Editing a nanobody against a DUF3224 protein

The target is a DUF3224 domain-containing protein from Actinomycetes, possibly just one domain of it: MTNTFTMRTWDEKVVSGPEDGPRYAHAHATFTYSGLIEGESACDYLLYYPGEGYTGSPQTAPGFERIEGSVDGRKGSFVIRHDVAYGADGIRGTFTVVEGSGTGELAGLSGTGTIGGVSETVNYTFDHRL

The starting binder is a 121-residue nanobody: QVQLQESGGGLVQAGGSLRLSCAASGRTLSIITIGWFRQAPGKEREFVAAIMWSSDVTNYADSVKGRFTISRDNAKNTVYLQMNSLKPEDTAVYYCAASVTFPLIGPYEYWGQGTQVTVSS

Structure prediction before any mutation:
């Protein structure tokens, strides 16, 4: 079983600061999940670019993501909070299920996970409890 | 390393169309994103559009949505920017750029030399 999510859309706009940095940007993204989590999601990030215009990466991109589908075959929706960092090896991050966000068969869902990758398809781990 | 070469710029009347090309060479398998940027005299360089190298995921600046379309021909290692309904405000030097690190907005490590687009009224 391979746990991945794949970017479907990405709509990023500067919300504060000059477009060629330093700046904050909002990105609204959608993803498709496969593996332990199956379904579709929408995520909203606030990206911080400390400088270097378009040659610099964002330093950090916290965000909230609502996932609709299933976890280990149990259907519902839930929200995760991302802590994401950018570096030379691509993205790495952790996430936590927002307490109380689960619906349907996912009511009471809790857990944490990790993400990592260098492309539009990202690997994740998810250690969850119901 | 990646090399990028733009072509297709020129002079066009307002309301007209141009198609820019960005030919990539070198370590093209490392490319994650190709983007187009532009810079008018006396202004900051601004983002125009980007496309993932391996998928059809795109991002557009609001000022060009509905008028510009970015596309890719994998067989030719080339990304295109189709620019329709051109306005004098679109006059700028257009640059293509490549990211080998992360999708869409950057960072962009490799840049072409630019191609001039001039839209007359």
């Amino acid at each position: 079983m391979t746990n991945t999510f794949t970017m479907r859309t990405w709509d990023e706009k500067v919300v504060s600061g000059p477009e060629d940095g330093p700046r904050y940007a909002h990105a609204h993204a959608t993803f498709t999940y496969s593996g332990l989590i199956e379904g579709e999601s929408a995520c909203d990030y606030l990206l911080y670019y400390p400088g270097e215009g378009y040659t610099g990466s964002p330093q950090t991109a916290p965000g909230f993501e609502r996932i609709e589908g299933s976890v280990d075959g149990r259907k519902g929706s839930f929200v995760i909070r991302h802590d994401v960092a950018y570096g030379a090896d691509g993205i790495r991050g952790t996430f936590t299920v927002v307490e109380g966000s689960g619906t349907g068969e996912l009511a009471g869902l809790s857990g944490t996970g990790t993400i990592g990758g260098v492309s539009e398809t990202v690997n994740y781990t998810f250690d969850h409890r119901l | 390393q990646v090399q990028l070469q733009e072509s297709g710029g020129g002079l066009v009347q307002a309301g007209g169309s141009l198609r820019l090309s960005c030919a990539a060479s070198g370590r093209t398998l490392s490319i994650i994103t190709i983007g187009w940027f532009r810079q008018a005299p006396g202004k900051e360089r601004e983002f125009v559009a980007a496309i993932m190298w391996s998928s059809d995921v795109t991002n557009y600046a609001d000022s060009v949505k509905g008028r510009f379309t970015i596309s890719r021909d994998n067989a030719k290692n080339t990304v295109y920017l189709q620019m329709n309904s051109l306005k004098p405000e679109d006059t700028a030097v257009y640059y293509c750029a490549a990211s080998v690190t992360f999708p869409l907005i950057g960072p962009y490590e490799y840049w072409g030399q630019g191609t001039q687009v001039t839209v007359s009224s």

Numbering runs sequentially along each chain, without an antibody scheme. All structures and binding effects here are computed predictions, not laboratory measurements.

The binder's CDR3 loop lies across the target's strand residues M7, W10, Y86 and I91 and reaches its Y54–S57 loop. CDR2 meets the target's M7–E12 stretch and E120, while the framework's F37, F47 and W111 gather around target Y54. Each mutant is compared with the reference, the best design so far.

1. If I introduce V57T+Y108R, does predicted binding go down? Yes, sharply. In the reference, binder V57 rests against target M7, R8 and T9, and binder Y108 shares a backbone hydrogen bond with target Y54. Both positions become more polar, but the mutant has no reliable pose to show which matters.

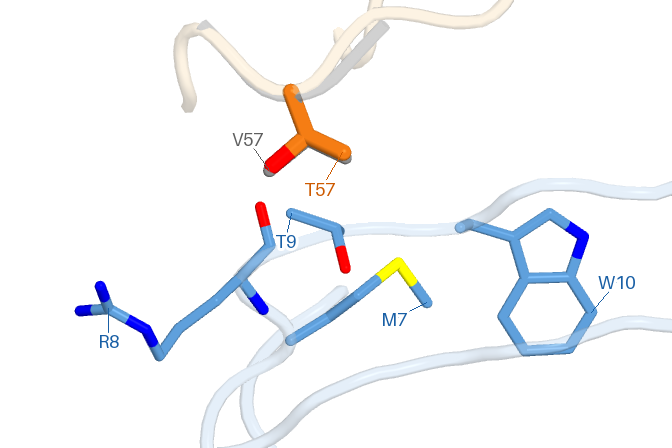
V57T laid onto the reference pose near target M7, R8, T9 and W10, with the old side chain gray, the new one orange and target residues blue. Only one of the repeated predictions is pictured each time, with dashes for its possible hydrogen bonds; a bond that most other predictions lack is treated as absent in the text.

2. Would ordering T58R+L104I+I105E give me a better predicted binder? No, a worse one. Binder L104 and I105 lean on target W10, which T58 only grazes. A glutamate at 105 may sit poorly near the target's acidic E12, though the mutant's placement is too uncertain to tell.

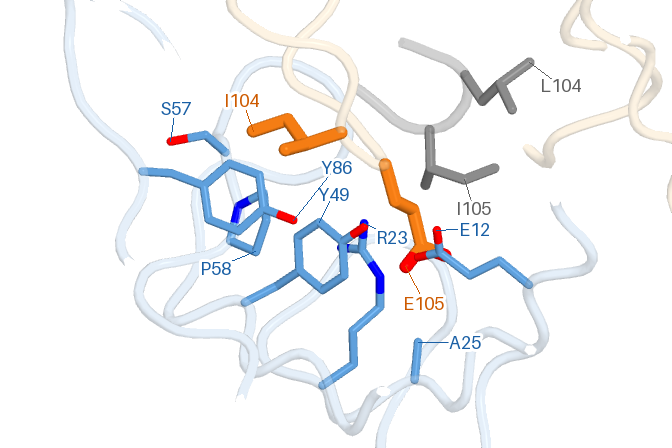
I105E and L104I laid onto the reference pose near target E12, Y49 and Y86.

3. Does M52R+F102W+I105R make a weaker predicted binder? No, a stronger one, and it becomes the reference. In CDR2, R52 turns methionine's simple contact with target E120 into a salt bridge. In CDR3, W102 keeps phenylalanine's contacts with target Y86 and I91, adds F5, M7, F31 and V122, and hydrogen bonds to the S119 backbone. The larger ring seems to fill a hydrophobic pocket. Binder R105 leaves target W10 to hydrogen bond with the E12 backbone. Any of these could contribute.

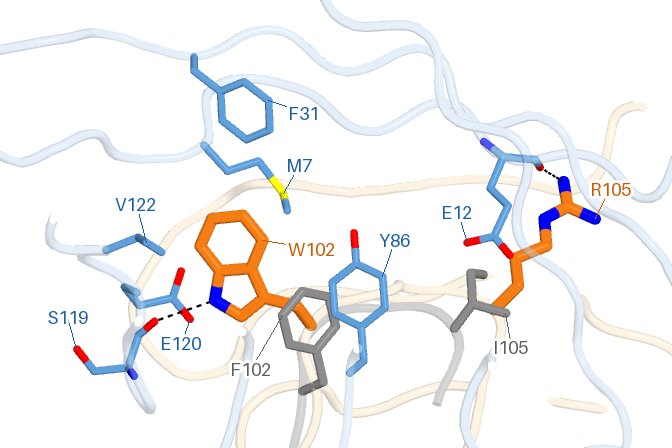
F102W and I105R with target M7, E12, F31, Y86, S119 and V122.

4. If I introduce R52F+V57D+L104W, does predicted binding drop? Yes, steeply, and no convincing pose emerges. Phenylalanine cannot keep the salt bridge to target E120, aspartate puts a charge against the target's M7–T9 strand, and tryptophan may crowd target W10, where leucine fitted.

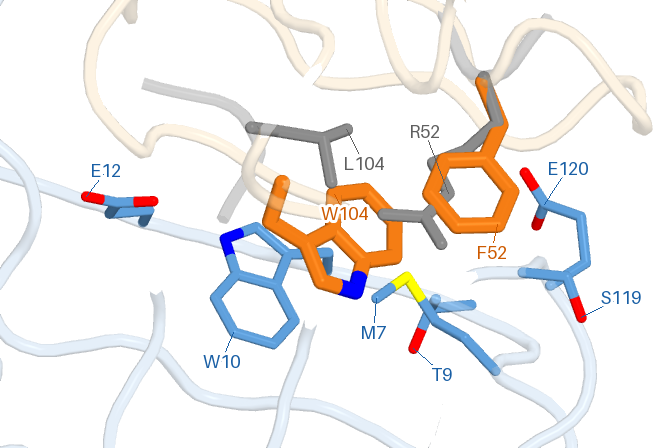
L104W and R52F laid onto the reference pose near target M7, W10 and E120.

5. Would R52A+P103M+G106Q be a better binder to order? No, it is predicted to be far worse. Alanine gives up the charge pairing with target E120. Binder P103 nestles against target W10, L47 and Y86, and G106 brushes target Y49. Proline and glycine may set the shape of CDR3, but without a trustworthy pose that is only an inference.

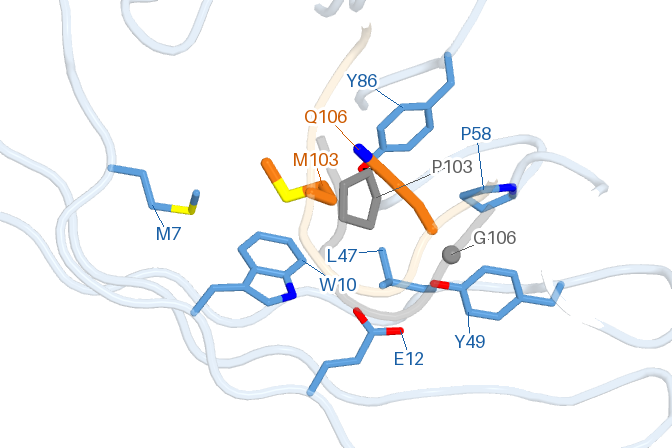
P103M and G106Q with target W10, L47, Y49 and Y86.

6. Does L104M+P107Y weaken predicted binding? No, it strengthens it, and both edits carry forward. Binder M104 keeps leucine's contact with target W10 and its backbone hydrogen bond to E12, while losing M7. Binder Y107 covers target T55, G56 and S57 as proline did, but also reaches Y49 and G87 and hydrogen bonds to the A88 backbone. Bridging these two target loops is a plausible source of the gain, though it is not tested alone.

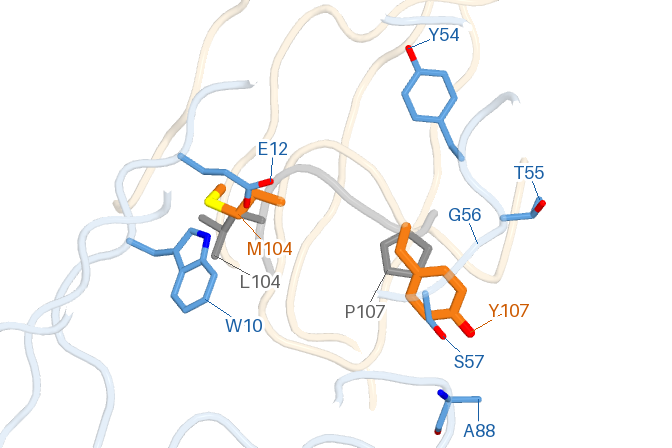
P107Y and L104M with target W10, E12, T55, G56, S57 and A88.

7. With P103K+G106Q+E109W, does predicted binding go down? Yes, a long way. Lysine brings a charge to where binder P103 meets target L47, Y49, P58 and Y86, a largely nonpolar patch. Binder G106 has a backbone hydrogen bond to target Y49, while E109 only skims target G87 and A88. The mutant cannot be placed reliably, so the cause stays open.

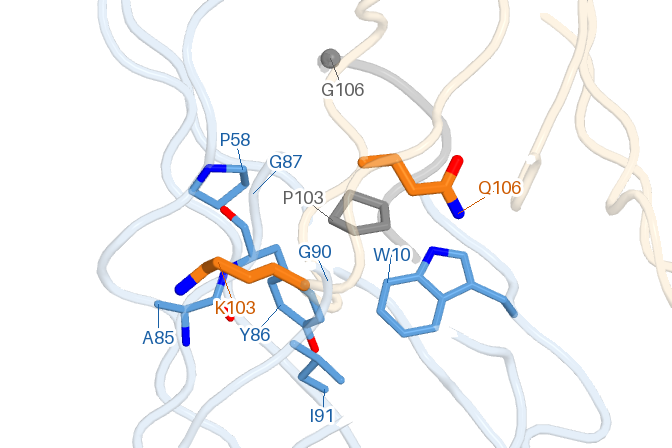
P103K and G106Q laid onto the reference pose near target W10, P58 and Y86.

8. Would ordering I34M+V57I+V100T get me a better binder? No, the prediction is for an equivalent one, so the reference stays. Binder I57 extends valine's contact with target W10 to M7, R8 and T9, while T100 loses valine's contact with target A88. Position 34, in CDR1, makes no lasting contact either way. The changes may cancel, or simply matter little.

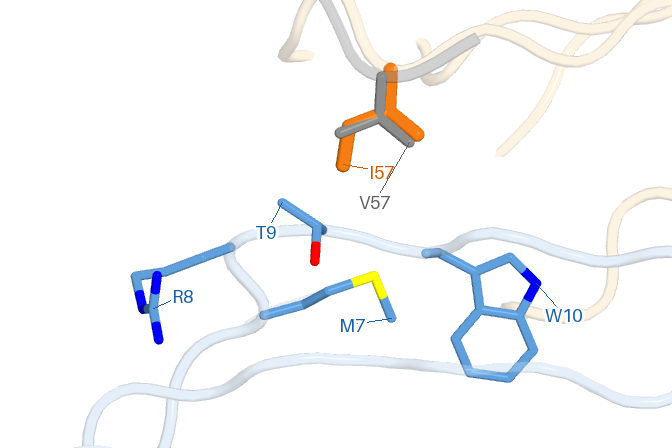
V57I with target M7, R8, T9 and W10.

9. Does T101K+Y107Q make the binder weaker? Yes, it is predicted to be much weaker. Binder K101 touches target G87 and A88 but loses threonine's contact with Y86 and its hydrogen bond to the G90 backbone. Binder Q107 hydrogen bonds to target Y54, G56 and S57 yet no longer reaches Y49, G87 or A88. Framework R45 also lets go of target Y54. The new polar contacts apparently cannot make up for these losses.

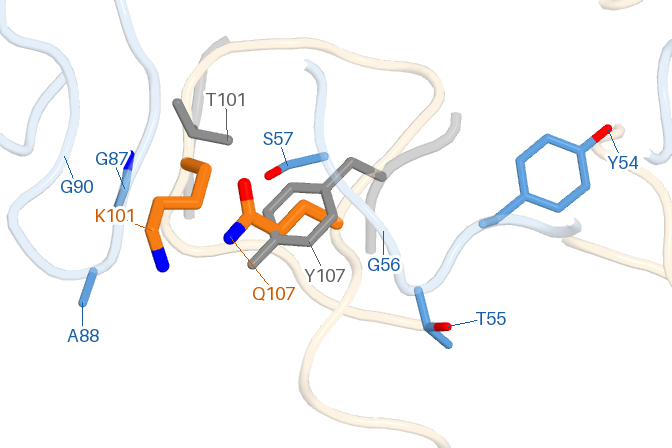
Y107Q and T101K with target Y54, G56, S57, G87, A88 and G90.

10. If I introduce I32P+Y107F, does predicted binding fall? Yes, it drops. Proline in CDR1 gives up isoleucine's contacts with target S119 and E120. Binder F107 still lies between the target's loops, but it lacks tyrosine's hydroxyl, and the hydrogen bond to target A88 disappears, as does G106's bond to target Y49. Either edit could be responsible.

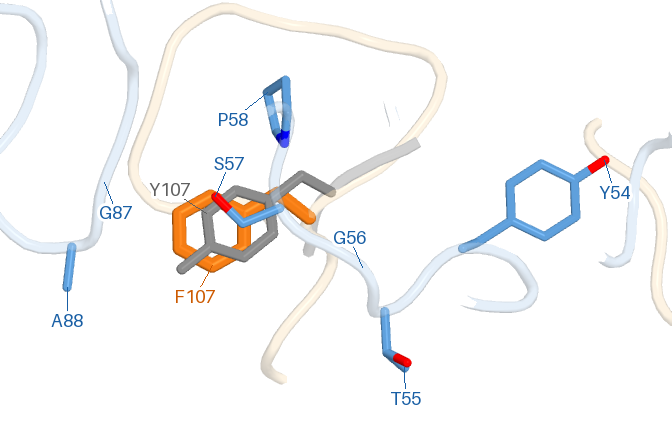
Y107F with target Y54, G56, S57, G87 and A88.

11. Would R52K+T101Y+Y108R give me a better predicted binder? No, a far worse one, with no dependable pose. Lysine keeps the positive charge facing target E120 but has shorter reach than arginine. Tyrosine may be too bulky where binder T101 meets target Y86 and G87. Y108R again replaces the residue whose backbone holds target Y54, though again in company.

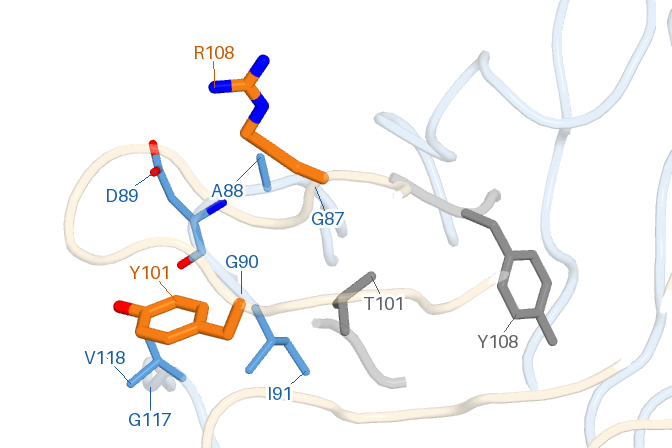
T101Y and Y108R laid onto the reference pose near target G87, A88 and G90.

12. Does S55A+V100E+G106R weaken predicted binding? Yes, greatly. Binder position 55 stays clear of the target, and E100 loses valine's contact with target A88. Binder R106 leans on target Y49 but lacks glycine's backbone hydrogen bond to it. Binder I32 also loses target S119, and R45 loses target Y54. As with G106Q, a side chain here may disturb the loop.

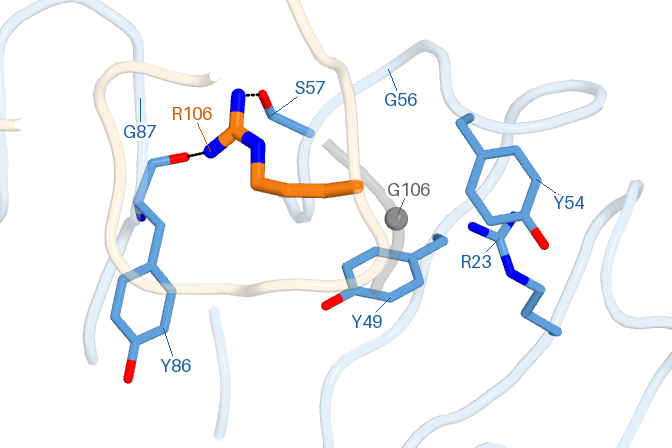
G106R with target R23, Y49, Y54 and Y86.

13. If I introduce I34M+M104L+Y107P, does predicted binding go down? Yes, it drops. This undoes mutant 6 and adds an edit with no steady target contact. Binder L104 holds target W10 and E12 much as methionine does, but P107 retains only target T55 and S57. Losing tyrosine's reach looks the likeliest explanation.

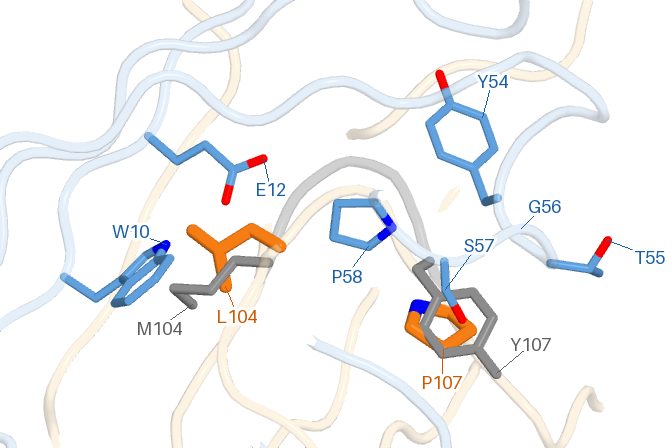
Y107P and M104L with target W10, E12, T55, G56 and S57.

14. Would ordering S55I+V57I+V100T give me a better predicted binder? Yes, and it becomes the reference. Binder I55 reaches target E120, which serine did not, and I57 adds target T9 to W10. T100 only brushes target A88 and V118, while binder R105 gains a backbone hydrogen bond to target Y49. Mutant 8 shares V57I+V100T and is neutral, which points to S55I, although that mutant also carries I34M.

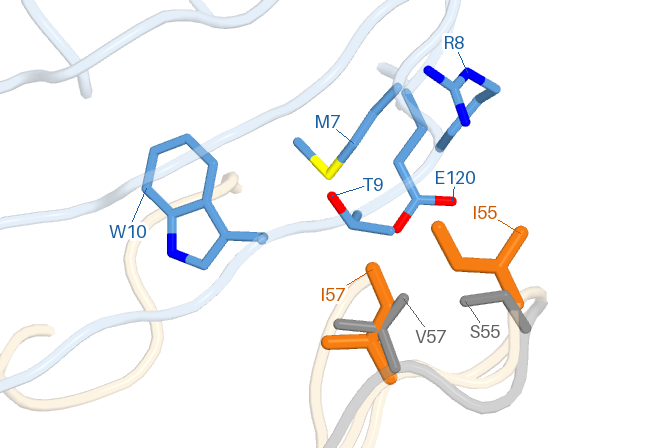
V57I and S55I with target T9, W10 and E120.

15. Does T101N+R105Y make a weaker predicted binder? Yes, far weaker. Binder N101 still meets target Y86 and now hydrogen bonds to the G87 backbone. Binder Y105 lies against target E12, V14 and Y54 but loses arginine's backbone hydrogen bonds to E12 and Y49, and binder N59 loses its own bond to target E12. Ring contacts seem a poor trade for that network.

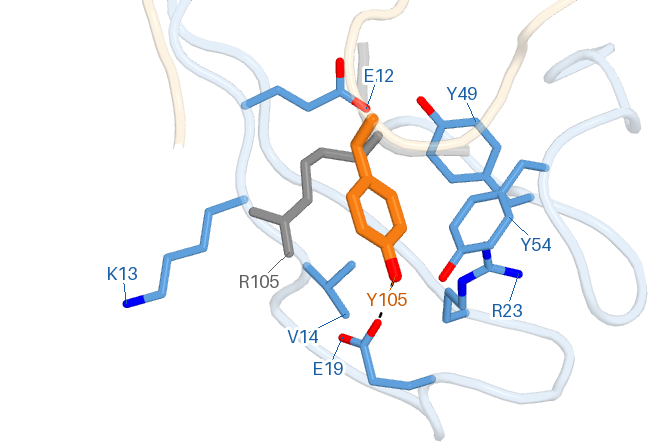
R105Y with target E12, V14, Y49 and Y54.

16. With R52M+W102F+M104F, does predicted binding go down? Yes, sharply. Binder M52 touches target E120 without a salt bridge. Binder F102 keeps only target M7 and W10, losing the rest of the pocket and the S119 hydrogen bond. Binder F104 stays on target W10 but loses the backbone bond to E12. All three losses may count.

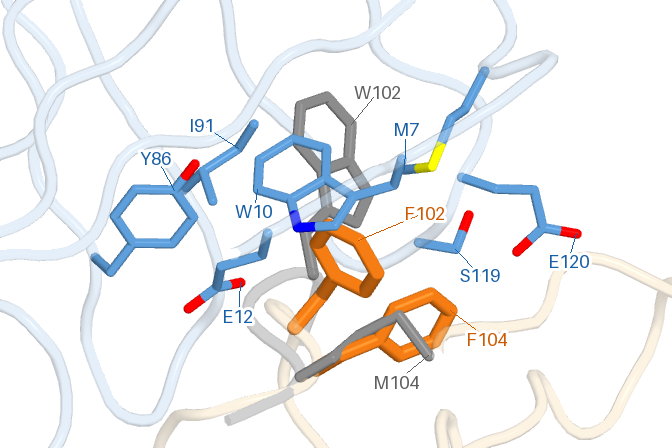
W102F and M104F with target M7, W10, E12, Y86, I91 and S119.

The best design is mutant 14, carrying M52R+S55I+V57I+V100T+F102W+L104M+I105R+P107Y. It has a confidently modelled interface and is predicted to bind far better than the start: QVQLQESGGGLVQAGGSLRLSCAASGRTLSIITIGWFRQAPGKEREFVAAIRWSIDITNYADSVKGRFTISRDNAKNTVYLQMNSLKPEDTAVYYCAASTTWPMRGYYEYWGQGTQVTVSS

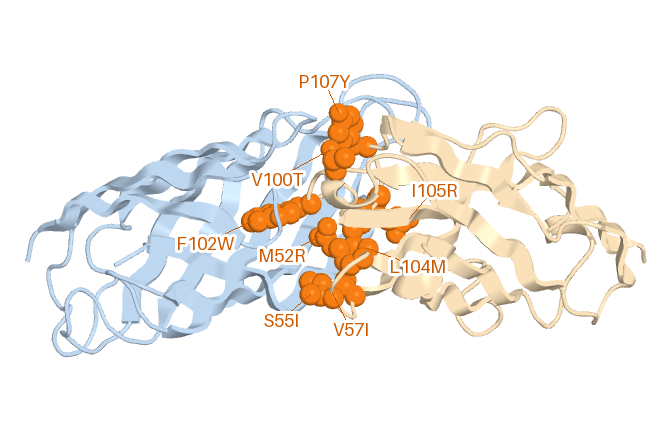
The final complex, with the target pale blue, the binder pale orange and side chains that differ from the start as orange spheres.

So what does this target want? The predictions favor a CDR3 with tryptophan at 102 to fill the target's pocket around F5, M7, F31, Y86, I91 and V122, and tyrosine at 107 to span its T55–S57 and G87–A88 loops. Between them, they favor proline at 103, methionine or leucine at 104 against target W10, arginine at 105 beside target E12, and glycine at 106. A compact threonine suits 101. In CDR2, they favor arginine at 52 and isoleucine at 55 facing target E120, with isoleucine or valine at 57. The framework and Y108 hold target Y54 in the final model.

Designs fare worse with aromatic bulk at 104, polar replacements at 57, or substitutions for R52, T101, W102, P103, R105, G106, Y107 or Y108. Because every mutant combines edits, these are patterns across predictions, and no single residue's contribution is established.